# Minibinder interface review: AvrLm4-7 domain-containing protein

The target is the avirulence effector AvrLm4-7 domain-containing protein from the Colletotrichum acutatum species complex.

Target sequence: MKPTTFLAVMAIAGSGVNADCFPKGMIGHYGTWLKQKVTAVGADRLSLVCMAIAGAAKEAFVGEESRTFCMQEQDGLKWDFSIKNLNSGNRVLGQAECMSGLSKEAYNCYRGGRTSYWNWEYASDPNAGSCMGK

Starting binder sequence: VPVLEFEFLGITIQPSPSAKSSNPEAKKLQRRLMRRILKLFKKLIKKAIKRAGKKDGNPEERRRYKRQYRKMEKKFRKFERALQ

Co-folded model of the target and the binder:
């Protein structure tokens, strides 16, 4: 019930083994909504996040840069995604690596999660409210 | 710090490159990234417009997607002005 200790150990070990799931918060249902395709473009919702802030955008993260992306699932339920370059140097994050990191936090956690490992911190976080902060 | 938010095929999305970086070039990076993100999503909706215009396509969907394309352009122009 208190996964904080696992998060610290995983981050130090440079793992991508298990997500550190949030013990409280809005229910994300293991990212079921994120797995669904947006029919008009044939891409799932999580891949749209990664296209925007990682692989397809082809813009390197500068040292310690965080990028966020909010997606509104429904009234009162949003997803806050975050990726941070943990190094001081510039790094490119590819589409596959982005998908691997965010999906662990979204698909393996009932309420989302946040895990740091090696060069990156990933968060997929279902929250109450709207992307505009209402 | 200005925020870019827009509708993409029925989903409200808000990409937000970090303002927490200590990099003094943050505004330039933010503007460049947001332009690339918008270009990407405009390309995706252009594909949806093209599919909707084909033989078995839905004309009402095509009109809806065209309106979203224009709204995304307007949102970006507001974002760029606010960033100056």
């Amino acid at each position: 019930m208190k996964p904080t200790t696992f998060l610290a150990v995983m981050a130090i070990a440079g793992s991508g083994v298990n997500a550190d799931c949030f013990p409280k918060g809005m229910i994300g249902h293991y990212g079921t909504w994120l797995k669904q395709k947006v029919t008009a473009v044939g891409a799932d919702r999580l891949s749209l996040v990664c296209m925007a802030i990682a692989g397809a955008a082809k813009e390197a993260f500068v040292g310690e840069e965080s990028r966020t992306f909010c997606m509104q699932e429904q009234d009162g339920l949003k997803w806050d995604f975050s990726i941070k370059n943990l190094n001081s140097g510039n790094r490119v994050l590819g589409q596959a690596e982005c998908m691997s990191g965010l999906s662990k936090e979204a698909y393996n956690c009932y309420r989302g999660g946040r895990t740091s490992y090696w060069n990156w911190e990933y968060a997929s976080d279902p929250n109450a409210g709207s992307c505009m902060g209402k | 710090v200005p925020v870019l938010e827009f509708e993409f095929l029925g989903i409200t999305i808000q990409p937000s490159p970090s303002a927490k970086s200590s990099n003094p070039e943050a505004k330039k990076l933010q503007r460049r990234l947001m332009r690339r993100i918008l270009k990407l999503f405009k390309k995706l909706i252009k594909k949806a417009i093209k599919r909707a215009g084909k033989k078995d396509g839905n004309p009402e969907e095509r009109r809806r997607y065209k309106r979203q394309y224009r709204k995304m352009e307007k949102k970006f122009r507001k974002f760029e002005r606010a960033l100056q």

All structures and binding outcomes described here are computed, not measured.

## The hydrophobic face and strand pairing

The first design combines P15L and F41I and is predicted to bind much more weakly than the starting sequence. Binder Pro15 and Phe41 both rest against target Phe69, with Phe41 also reaching Ala52, and neither replacement holds a steady contact. Binder Ser16 also loses its hydrogen bonds to target Thr68, suggesting that this patch depends on shape as well as hydrophobicity.

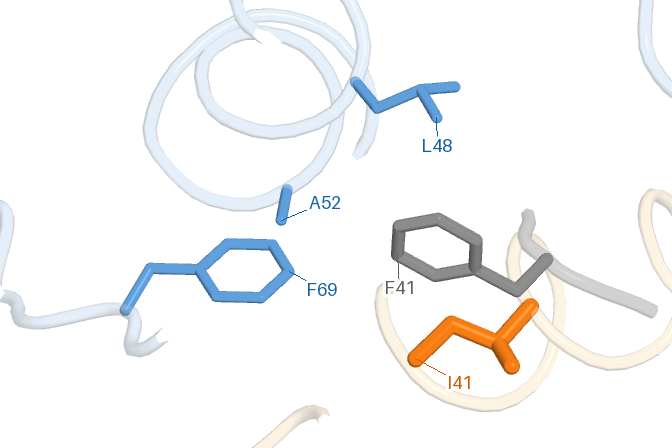
F41I beside target Leu48, Ala52 and Phe69, with the old side chain in gray, the new one in orange and target residues in blue. Each close-up shows one of several predicted models, with close polar atoms joined by dashes; some don't hold up in repeat predictions, and the text doesn't count them.

With T12K and L44F, the design is predicted to bind better. Lys12, on the binder's second strand, keeps the backbone hydrogen bond to target Gln72 and adds side-chain contact with Gln72 and Met132. On the first helix, Phe44 settles against target Val41 and Met51, which leucine only grazed. Either longer reach could explain the gain, and this design becomes the parent sequence.

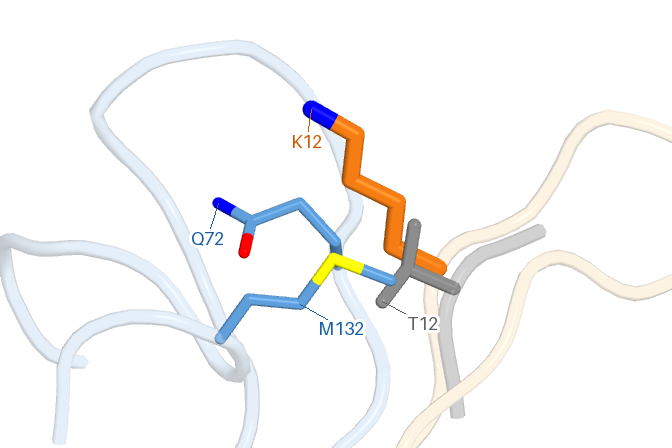
T12K with target Gln72 and Met132.

I11W with P15E is predicted to bind far worse, and the binder cannot be placed reliably. In the parent sequence, Ile11 touches target Trp33 and Met71, while Pro15 meets target Phe69. A bulky indole at the first site or a charge at the second could disrupt these nonpolar contacts.

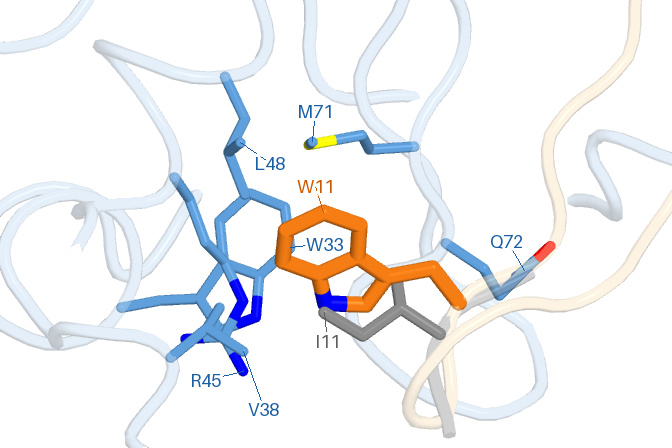
I11W among target Trp33, Arg45, Leu48 and Met71.

A design carrying I11Y, Q14L and L33V is predicted to bind much more weakly. Tyr11 gains a hydrogen bond to target Arg45, but both it and binder Ile13 lose target Met71. Leu14 gives up hydrogen bonds to the target backbone at Cys70 and Cys131, and the shorter Val33 no longer reaches target Ala57. The new bond apparently cannot offset these losses.

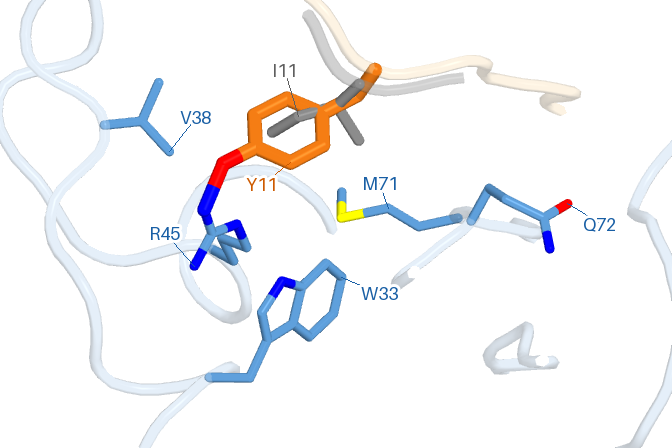
I11Y near target Trp33, Arg45 and Met71.

Together, S18E, R51K and D56K are predicted to bind worse. Glu18, like the serine it replaces, only brushes target Glu65 and Ser66, though it brings like charges together. Lys51 largely loses arginine's contact with target Thr39, and binder position 56 has no steady partner either way. These small changes do not clearly explain the result.

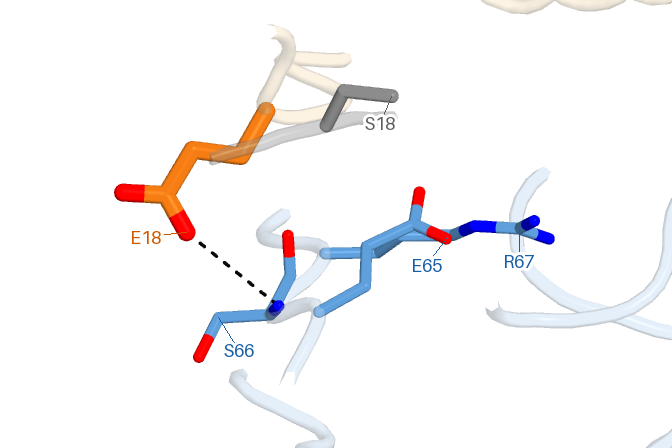
S18E alongside target Glu65, Ser66 and Arg67.

The design with F8Q and F41W is predicted to bind far worse and has no dependable bound arrangement. Binder Phe8 had covered target Val41 and Leu48, a surface poorly suited to polar glutamine. Tryptophan may also be too large for the place Phe41 occupies against target Phe69.

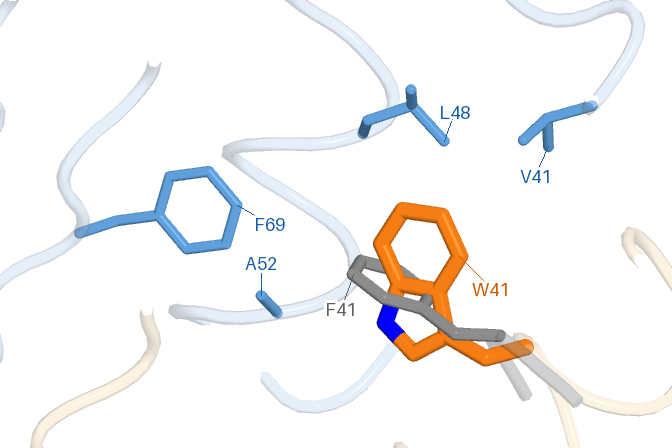
F41W with target Val41, Leu48, Ala52 and Phe69.

## The strand edge and charged rim

Combining I11M, Q14R and L29K gives a design predicted to bind more tightly. Flexible Met11 preserves the contacts with target Trp33 and Met71. Arg14 retains glutamine's hydrogen bonds and lies along target Cys70 and Cys131, despite the like charge of target Lys78 nearby. Lys29, though close to target Arg67, adds a salt bridge to target Glu65 and a hydrogen bond to the Ala60 backbone. No substitution can be credited alone, and all three enter the parent sequence.

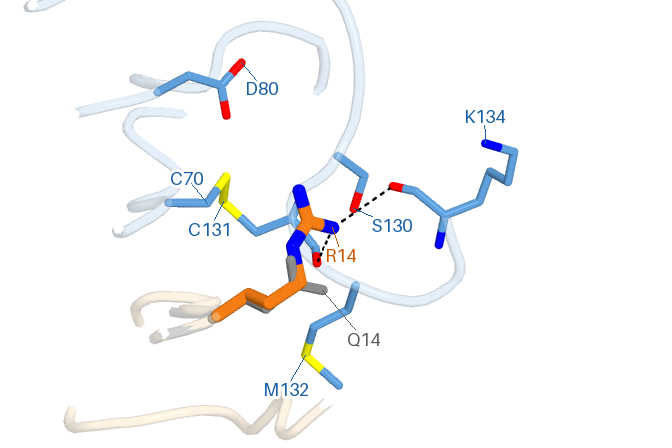
Q14R beside target Cys70, Cys131 and Met132.

S18E, L33F and R36K yield a design predicted to bind more weakly. Phe33 spreads onto target Ile53, Ala57 and Arg67, and Lys36 keeps the salt bridge to target Glu59. Glu18, however, loses serine's backbone hydrogen bond to target Ser66, so fraying of the strand pairing may outweigh the added contact.

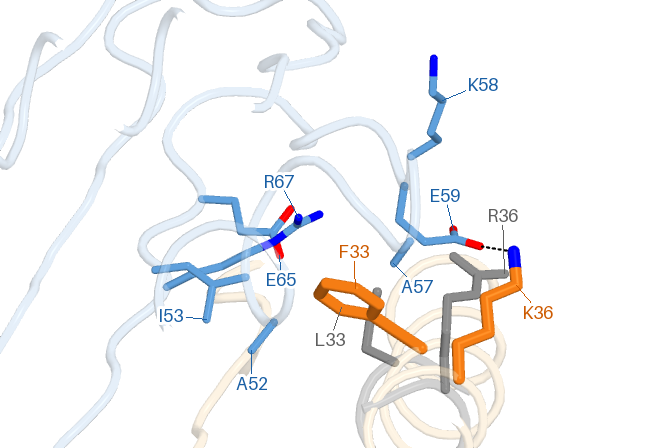
L33F and R36K near target Ile53, Ala57, Glu59 and Arg67.

For P17S with K75F, binding is predicted to be worse. Ser17 trades proline's contact with target Arg67 for a hydrogen bond to target Glu65, while Phe75, on the binder's second helix, finds no steady partner. Binder Arg14 also loses its bond to the target Cys131 backbone, which may contribute.

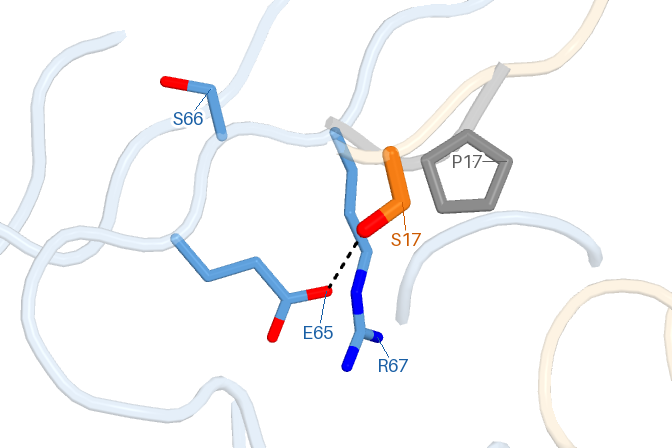
P17S with target Glu65, Ser66 and Arg67.

The K12H and R14K design is predicted to bind far more weakly. His12 reproduces lysine's contacts with target Gln72 and Met132. Lys14 keeps the strand pairing but loses side-chain contact with target Cys70 and the hydrogen bond to the Cys131 backbone. Positive charge alone may not replace arginine's guanidinium group, although histidine could share responsibility.

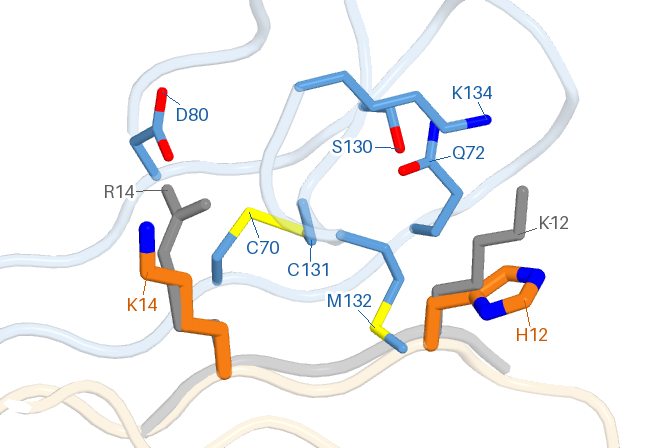
R14K and K12H near target Cys70, Gln72, Cys131 and Met132.

## The helix contacts and strand ends

Pairing L33F with F44L produces a design predicted to bind much worse. Phe33 shifts contact from target Glu59 to Arg67, and Leu44 keeps target Val41 but loses Leu48 and Met51. Binder Phe8 and Phe41 also part from target Leu48, suggesting that the ring at position 44 supports the surrounding hydrophobic cluster.

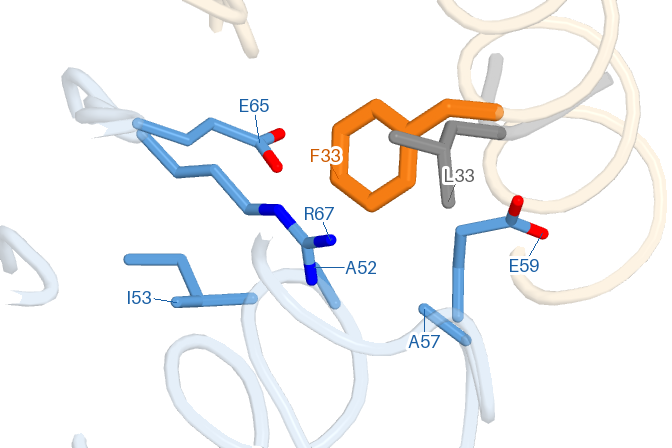
L33F among target Ala57, Glu59, Glu65 and Arg67.

With P17V and R51D, the design is predicted to bind more tightly. Valine, a residue well suited to strands, keeps the contact with target Arg67 and adds Glu65. Asp51 gives up target Thr39, while binder Lys47 now meets target Ala40. Either substitution may be responsible, and both are carried into the parent sequence.

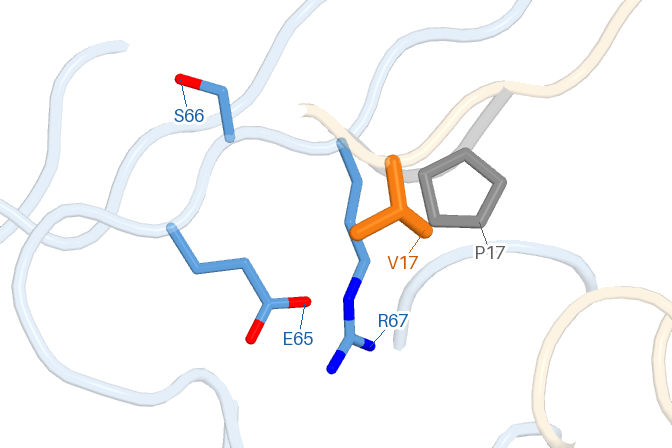
P17V beside target Glu65, Ser66 and Arg67.

## The target's C-terminal tail and the interface flanks

E5V with K75L is predicted to bind far worse. Val5 still touches target Met132 but cannot make glutamate's hydrogen bond to the Gly133 backbone. Leu75 loses lysine's faint contact with Met132, and binder Lys12's side chain leaves target Gln72. The tail seems to reward a polar partner over added hydrophobicity.

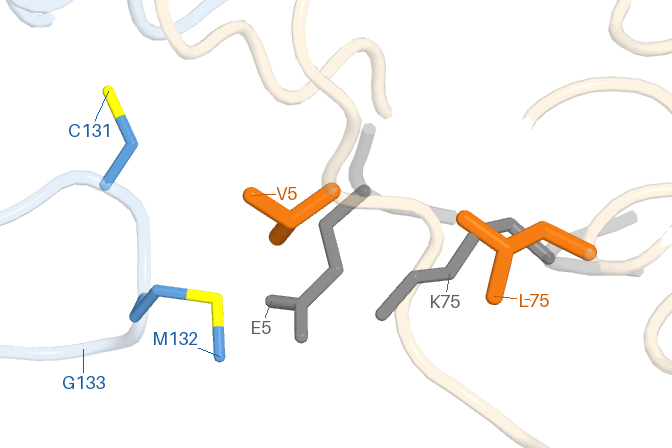
E5V and K75L with target Cys131, Met132 and Gly133.

A design with E5R, F6G and F41L is predicted to bind more weakly. Arg5 likewise retains target Met132 without the Gly133 bond. Gly6 changes little in contact, though it may loosen the binder's first strand. Leu41 only skims target Leu48, whereas phenylalanine spanned Leu48, Ala52 and Phe69.

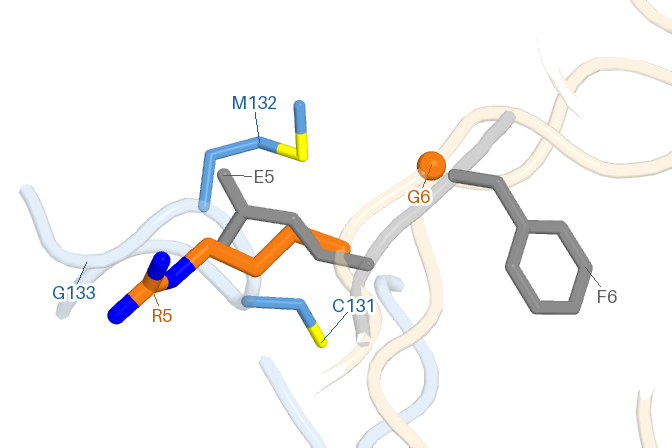
E5R and F6G near target Cys131, Met132 and Gly133.

K20P and F44L together are predicted to bind worse. Pro20 remains against target Glu64 but forfeits lysine's salt bridge. Leu44 again loses target Leu48 and Met51, consistent with a preference for the larger ring.

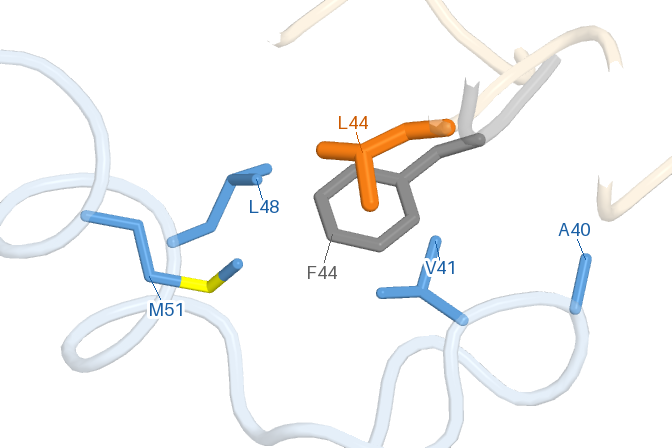
F44L with target Ala40, Val41, Leu48 and Met51.

The combination of F6Y, L9V and L33Y is predicted to bind much more weakly. Tyr6 loses a marginal contact with target Met132, but Val9 gains firmer contact with target Ala40 and Tyr33 adds target Ala57. Elsewhere, binder Phe41 loses target Ala52 and the Lys12 side chain loses target Gln72. The contacts do not fully explain so large a drop.

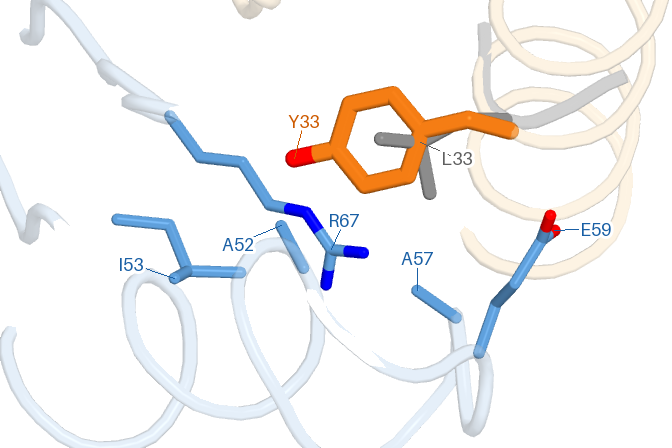
L33Y beside target Ala57, Glu59 and Arg67.

With I13Q and F41Y, the design is predicted to bind far worse. Gln13 keeps target Phe69 but loses Met71, and Tyr41 keeps target Leu48 and Phe69 but loses Ala52. Both bring polar groups onto a nonpolar surface, where shedding water is probably costly.

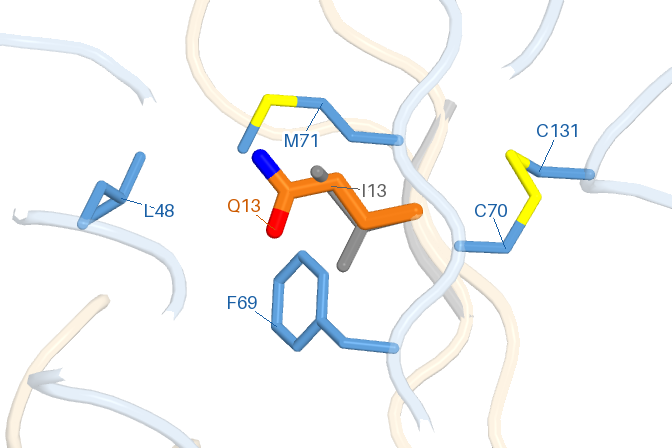
I13Q near target Leu48, Phe69 and Met71.

## What this target wants from a binder

The best design overall carries I11M, T12K, Q14R, P17V, L29K, L44F and R51D. It has a confidently modelled interface and is predicted to bind far better than the starting sequence.

Final sequence: VPVLEFEFLGMKIRPSVSAKSSNPEAKKKQRRLMRRILKLFKKFIKKAIKDAGKKDGNPEERRRYKRQYRKMEKKFRKFERALQ

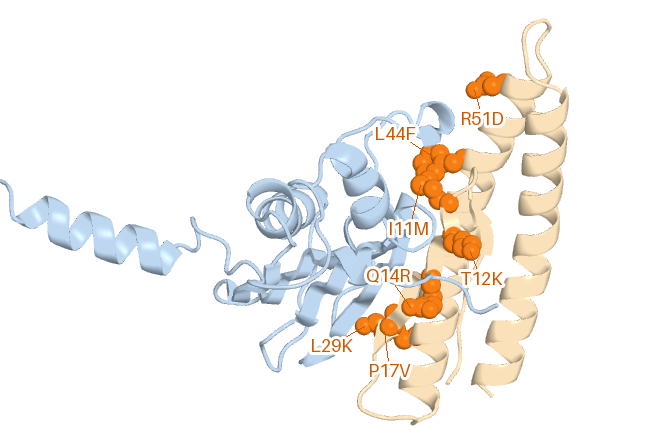
The final complex, with the target in pale blue, the binder in pale orange and side chains that differ from the start as orange spheres.

The predictions favor a continuous strand pairing, with binder positions 12, 14, 16 and 18 bonded to the backbone of target Gln72, Cys70, Thr68 and Ser66. Long side chains, Lys12 and Arg14, extend this edge to target Met132 and Cys131, and binder Val17 lies across target Glu65 and Arg67.

They also favor a closely fitted nonpolar core. Binder Phe8, Phe41 and Phe44 cover target Val41, Leu48, Met51, Ala52 and Phe69, while binder Met11, Ile13 and Pro15 meet target Trp33, Met71 and Phe69. Around it, binder Lys20 pairs with target Glu64, Lys29 with Glu65, and Arg32 and Arg36 with Glu59. Binder Glu5 holds the target Gly133 backbone.

Because substitutions were tested in groups, individual preferences remain inferences. The predictions argue against polar groups in the core, aromatic rings at binder positions 11 and 33, glutamate at 18, and replacing Glu5, Arg14, Pro15, Phe41 or Phe44 with the alternatives tried.